User: The target is a tail assembly chaperone from an unclassified Acidovorax: MTIVLASAAYWAPARYTLVGDDAKPCHVDFRVRFKRLKRSERQALEDQLTKKEIDDKVFLDRVLADWELKDVRGQAVPYTEATRADLVEDWDGFEVALVQAFFDAGRKSREAAEIEKNSAAPSATTA
The starting design is a 77-residue minibinder: SSIEEKLDELEKQKEEVKTKKTLIEFKKALKKLMKKYSKEFYEKFSDFFESDDDDYEDRMYYIYIFNRFKEYIRANQ
Where does it sit?

Expert: On a mostly helical site. Target L49, V96, V99 and F103 offer nonpolar surface, D56 an acidic group, and R39, R42, R107 and R110 positive charge. Every structure and binding effect described here comes from computation, not experiment.

User: The first step is F48L with Y64R. Binder F48, in helix 3, touches target R107. Binder Y64, in helix 4, lies against target L49, D56 and V99 and hydrogen-bonds to D56. Do these substitutions make the association less stable?

Expert: Yes, the predicted association becomes far less stable. The binder changes pose, with its L48 against target K51 and K52, and its R64 touching target V99 and forming a salt bridge with D56. That charge pair apparently cannot make up for replacing both aromatic rings.

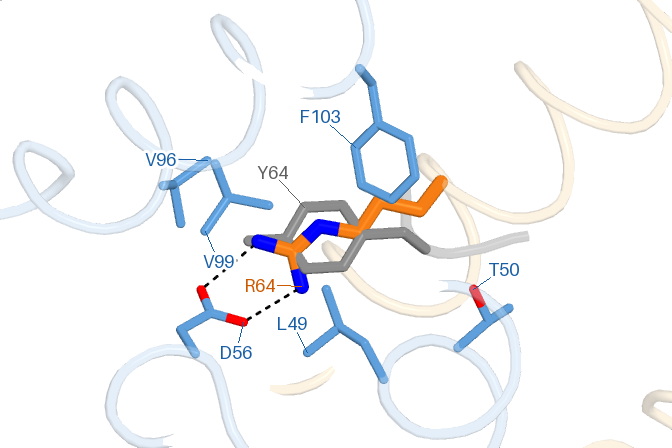
Y64R near target L49, D56 and V99, with the old side chain gray, the new one orange and target residues blue. These views use one predicted model apiece and draw its polar contacts as dashes; the description keeps to bonds found in a majority of the models.

User: Y64F removes only the hydroxyl that can bond to target D56. Evaluate it against the parent sequence, the best design so far.

Expert: It probably underperforms by a wide margin. No reliable pose emerges, which suggests that the hydroxyl helps position the binder and a ring alone is insufficient.

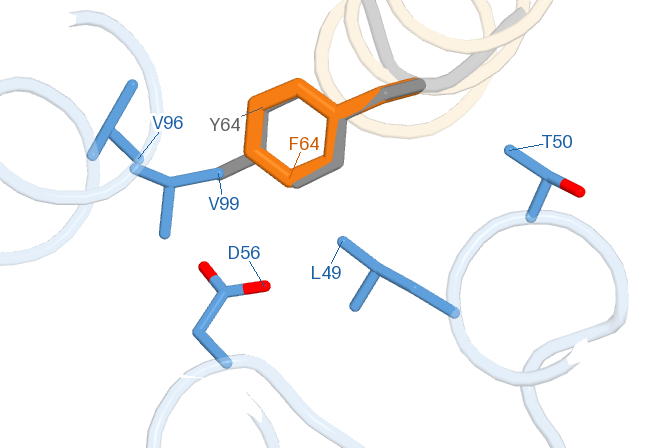
Y64F beside target L49, D56 and V99.

User: Does Y64I, putting a branched hydrocarbon where tyrosine meets target L49 and V99, strengthen binding?

Expert: No, predicted binding gets much weaker, and the binder's placement is uncertain. Isoleucine is hydrophobic, but probably lacks the reach and polar tip this spot favors.

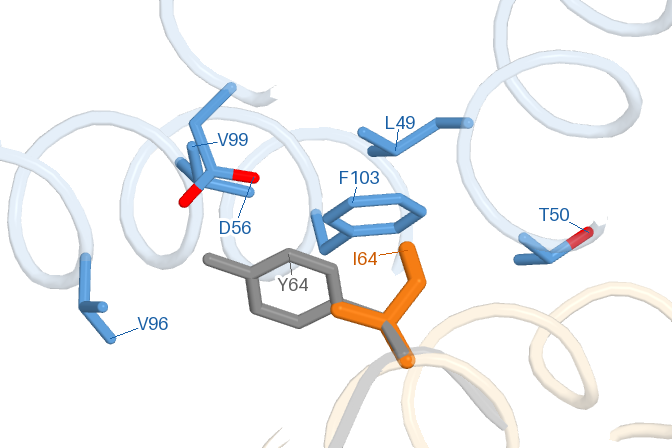
Y64I overlaid on the parent's pose, near target L49, D56 and V99.

User: In the binder's loop, D53 rests against like-charged target E111, and D55 pairs with target R110. Does the D53Y, D55S variant hold on as well as before?

Expert: No, it is predicted to hold on far less well. Y53 lies against target R107 and E111, while S55 touches target R110 without a salt bridge. Binder F48, D54 and D58 lose polar links to target R107. Poorer charge pairing may contribute, but this step cannot separate the substitutions.

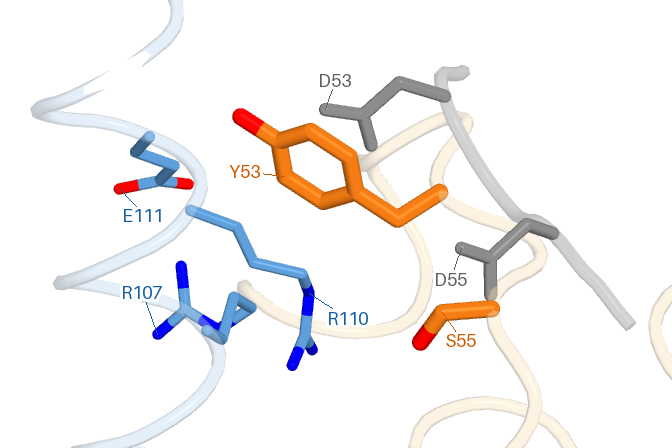
D53Y and D55S near target R107, R110 and E111, with the parent overlaid on the new pose.

User: Y64K offers target D56 an amine in place of tyrosine's hydroxyl. Does it make the association less stable?

Expert: Yes, the computed association is far less stable, with no dependable pose. A flexible positive side chain seems a poor replacement for a rigid ring that both packs and hydrogen-bonds.

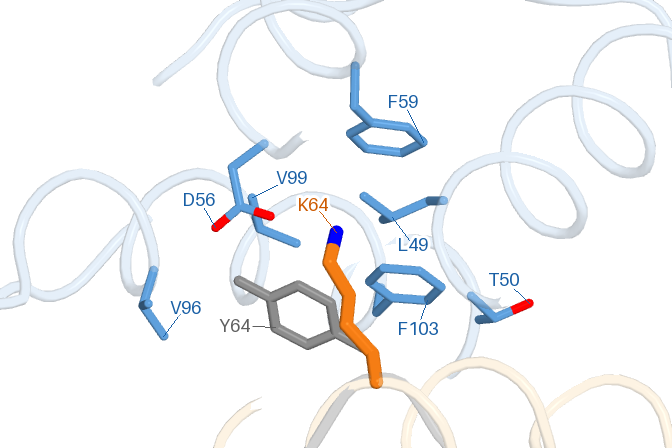
Y64K overlaid on the parent's pose, near target L49, D56 and F59.

User: Binder Y64 and R68 both engage target D56, the latter through a salt bridge. How does Y64S with R68I compare with the parent sequence?

Expert: It probably underperforms badly. No trustworthy pose is available to inspect, but serine is short and isoleucine nonpolar, so target D56 plausibly loses both partners.

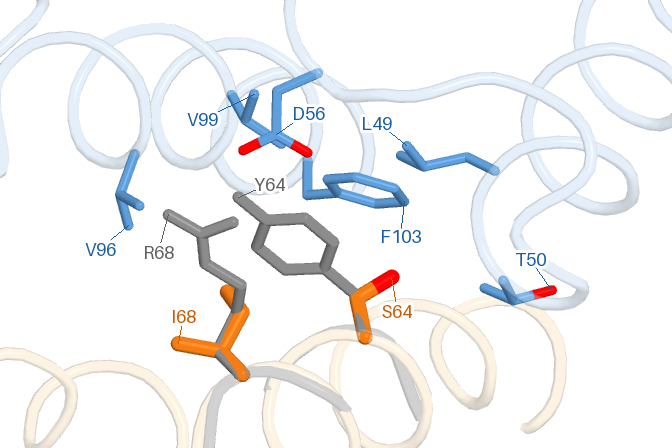
Y64S and R68I overlaid on the parent's pose, near target D56, V96 and V99.

User: In helix 4, Y61 touches target F103 and hydrogen-bonds to Q100, while binder N67 touches target K52 and bonds to T50's backbone. Does Y61H with N67Q strengthen binding?

Expert: No, modelled binding gets weaker. H61 keeps target F103 but bonds to R107 instead, and Q67 retains only target K52. The smaller ring or the lost backbone bond could be responsible.

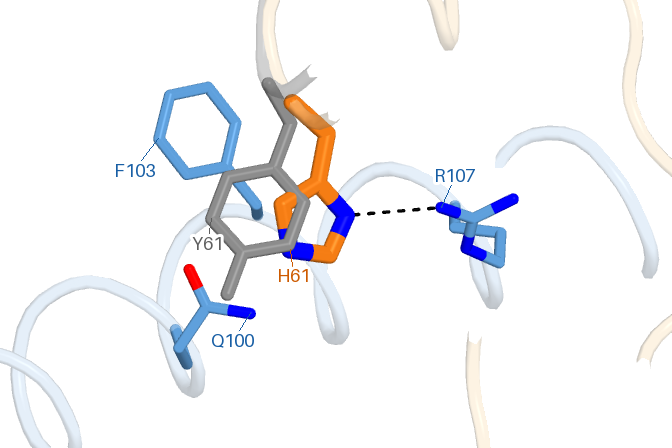
Y61H among target Q100, F103 and R107.

User: Binder D47, in helix 3, only grazes target R107, and binder D53 sits against target E111. Does the D47E, D53K variant hold on as well?

Expert: No, it is expected to hold on less well. E47 only brushes target R107 and K108, and K53 scarcely reaches target E114. Any relief of charge repulsion seems outweighed, perhaps by lost packing at binder position 53.

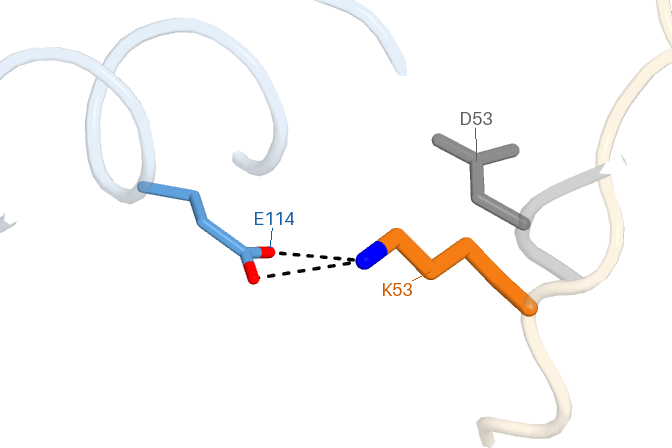
D53K near target E114, with the parent overlaid on the new pose.

User: F48L with Y64H changes the rings facing target R107 and D56, respectively. Is the association less stable?

Expert: Yes, far less stable in the prediction. The binder sits differently, with L48 on target K52, and H64 bonding to target E46 and touching T50 and F103. Histidine may be too short to reproduce tyrosine's contacts, though its effect is not isolated.

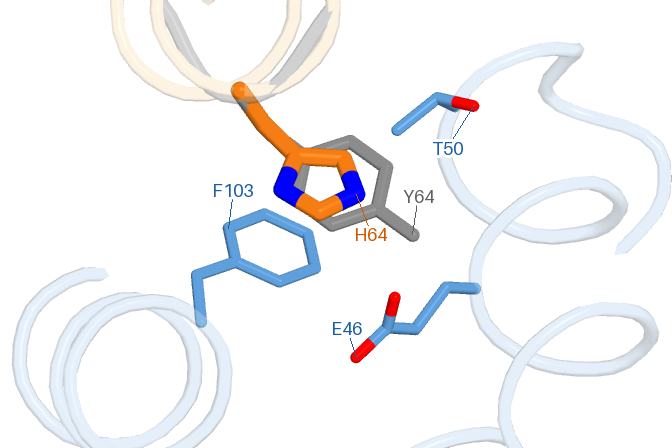
Y64H near target E46, T50 and F103, with the parent overlaid on the new pose.

User: In helix 4, D58 forms salt bridges with target R107 and R110, as binder R68 does with target D56. Evaluate D58Y with R68W.

Expert: It probably falls far below the parent sequence. Y58 rests on the same arginines and W68 on target V96, but both positions lose their salt bridges. Aromatic packing seems unable to replace charge pairing in both places at once.

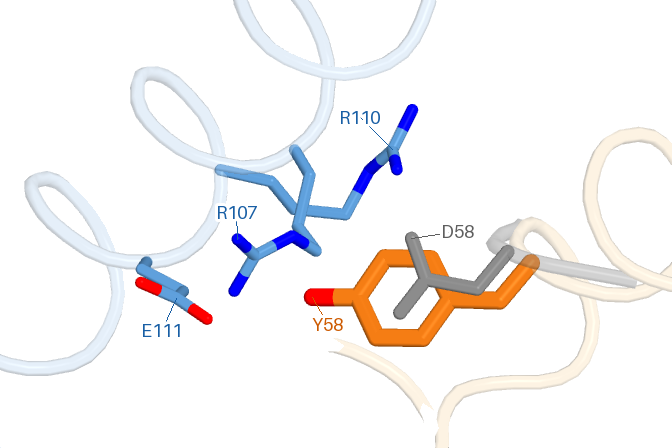
D58Y beside target R107, R110 and E111.

User: Binder D55 pairs with target R110, while E71, in helix 4, hardly reaches target K52. Does D55N with E71D strengthen binding?

Expert: No, predicted binding stays about the same. N55 touches target R110 without a salt bridge, while D71 gains one with target K52, possibly compensating. Binder F48, D54 and D58 also lose their polar links to target R107, so those losses alone do not explain the D53Y, D55S result.

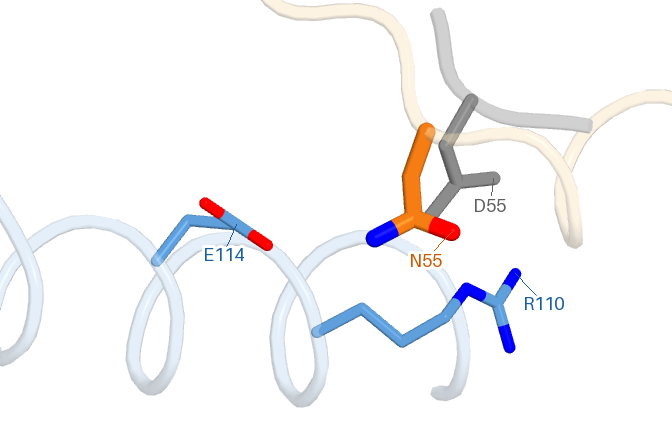
D55N near target R110 and E114.

User: In helix 3, K44 pairs with target D92, and F48 leans on target R107. Does the K44R, F48N variant still hold on as well?

Expert: Yes, just as well in the prediction. R44 keeps the salt bridge and adds a backbone hydrogen bond to target Q100, while N48 bonds to target D104. These polar contacts may offset the lost ring. The starting design remains the parent sequence.

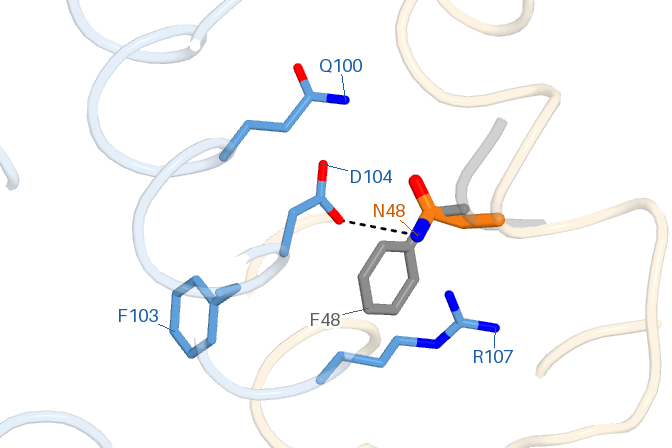
F48N among target Q100, D104 and R107.

User: D53Y alone replaces the loop's acid beside target E111. Does it make the association less stable?

Expert: No, the predicted association becomes more stable, and D53Y joins the parent sequence. Y53 spreads across target R107, R110, E111 and E114, and its backbone bonds to R107. It probably relieves repulsion while covering the carbon stems of these long charged side chains. This also implicates D55S in the earlier paired loss, at least alongside Y53.

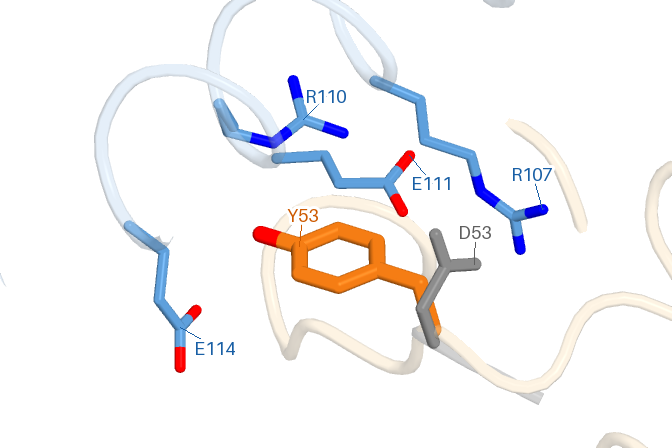
D53Y among target R107, R110, E111 and E114.

User: In helix 4, M60 lies against target E46, D47 and T50, and binder R68 pairs with target D56. Evaluate M60Y with R68K against the new parent sequence.

Expert: It probably outperforms it, and both substitutions carry forward. Y60 covers the same residues as methionine, while K68 keeps the salt bridge and also touches target V96. Binder E57 gains a hydrogen bond to target Q43. Better packing with charge preserved is a plausible reason, but neither substitution can take sole credit.

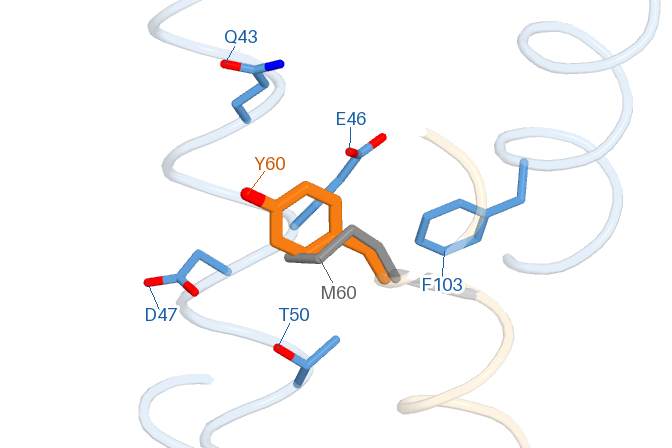
M60Y beside target E46, D47 and T50.

User: In this parent sequence, loop residue S51 only skims target R107 and E111. Does S51D strengthen binding?

Expert: No, computed binding stays about the same, so serine stays. D51 forms a salt bridge with target R107 but also approaches target E111, and the attraction and repulsion may cancel.

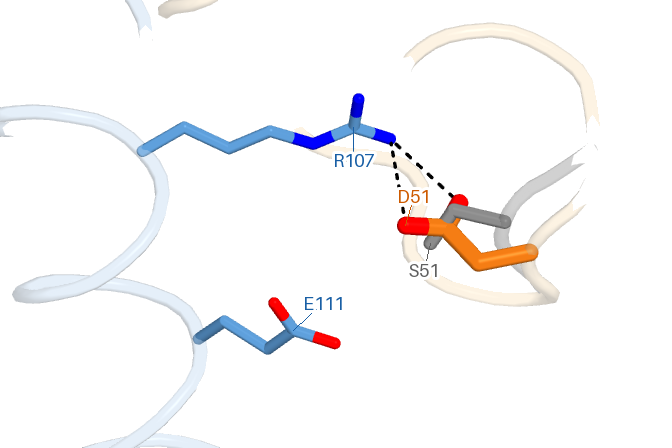
S51D near target R107 and E111.

User: Binder K44 now bonds through its backbone to target Q100, and binder Y60 covers target E46, D47 and T50. Does the K44I, Y60G variant hold on as well?

Expert: No, it is predicted to hold on less well. I44 keeps the backbone bond, but G60 makes almost no contact. Lost packing and glycine's tendency to loosen helices make Y60G the likelier cause, though it is not tested alone.

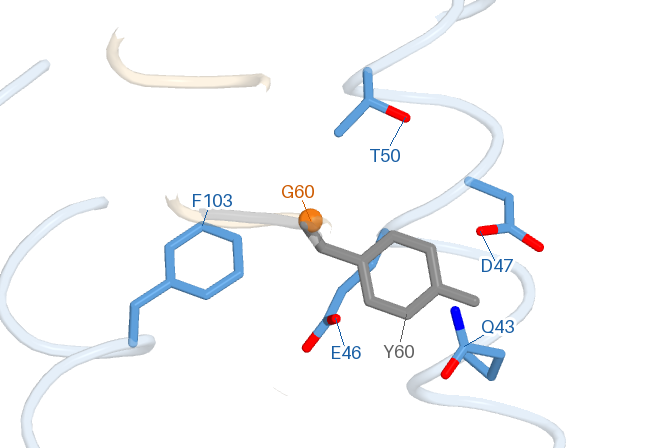
Y60G near target E46, D47 and T50.

User: Binder F48 contacts target R107, and binder Y61 hydrogen-bonds to target Q100. Does F48H with Y61F make the association less stable?

Expert: No, modelled stability is about the same, and neither is adopted. H48 touches target Q100 and R107 and bonds to D104. F61 loses the hydrogen bond but still rests on target Q100 and F103. This hydroxyl seems dispensable, unless H48 compensates.

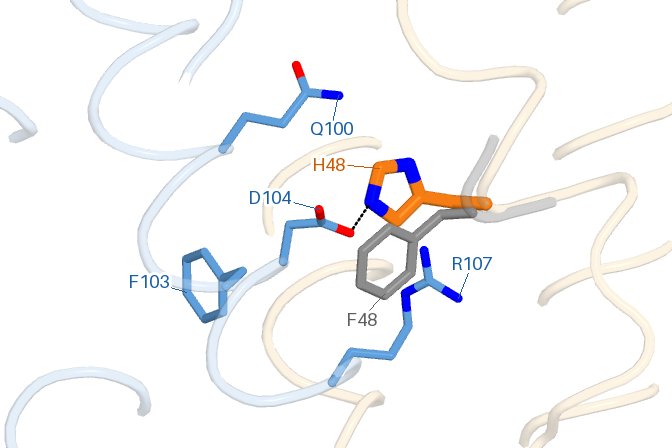
F48H among target Q100, D104 and R107.

User: F45, in helix 3, rests on target V96 and Q100, and binder Y64 still meets target L49, D56 and V99. Evaluate F45N with Y64H.

Expert: It probably underperforms the parent sequence severely. N45 scarcely reaches target Q100, and H64 touches target L49 and F103 without bonding to D56. Both the lost nonpolar cover and the missing hydrogen bond may contribute.

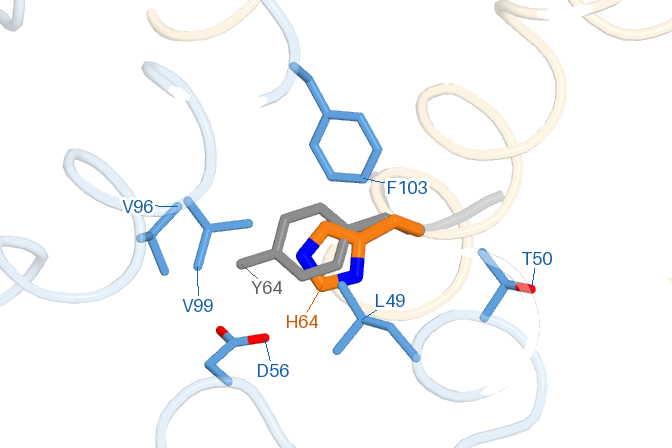
Y64H near target L49, D56 and F103.

User: Binder Q13, in helix 1, has no consistent target contact. Does Q13M strengthen binding?

Expert: No, predicted binding stays about the same, and the parent sequence is unchanged. M13 also finds no lasting partner, presumably because it lies outside the interface.

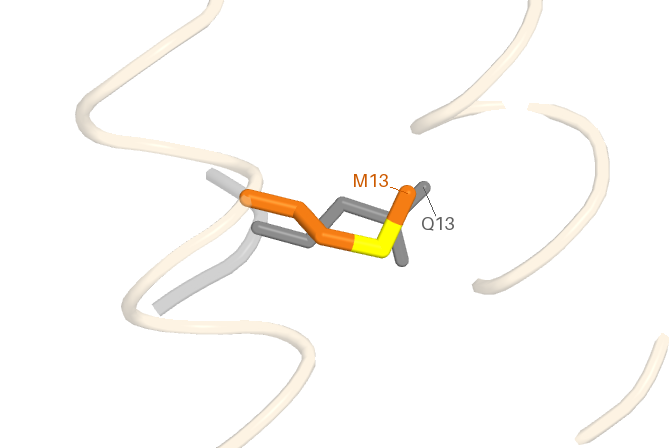
Q13M, with no target residue close enough to be drawn.

User: Which design comes out best overall?

Expert: The one carrying D53Y, M60Y and R68K: SSIEEKLDELEKQKEEVKTKKTLIEFKKALKKLMKKYSKEFYEKFSDFFESDYDDYEDRYYYIYIFNKFKEYIRANQ
It is predicted to bind better than the starting design, with a confidently modelled interface.

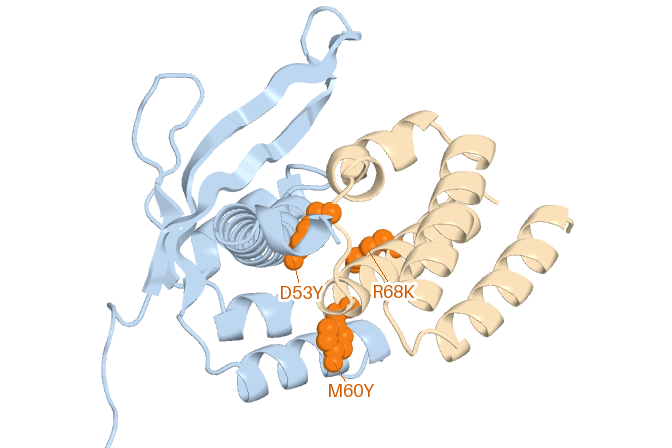
The final complex, with the target pale blue, the binder pale orange and the side chains changed by D53Y, M60Y and R68K as orange spheres.

User: What does this target want from a binder?

Expert: The predictions favor an interface built on binder helix 4, above all tyrosine at 64, whose ring meets target L49 and V99 while its hydroxyl bonds to D56. Around it, they favor tyrosine at 60 together with lysine at 68, which preserves a positive partner for target D56, and tyrosine or possibly phenylalanine at 61 against target F103. In the loop, they favor tyrosine over aspartate at 53, across target R107, R110, E111 and E114.

The best design also keeps binder E57 and D58 facing the target's arginines, F45 on target V96, and N67 bonded to target T50's backbone, though no step isolates their contributions. Binder position 48 tolerates asparagine or histidine reaching target D104 in the pairs tried.

The predictions argue most strongly against replacing binder Y64, even with phenylalanine. From paired substitutions, they also disfavor glycine at 60, serine at 55 beside Y53, and trading the salt bridges at both 58 and 68 for aromatic bulk.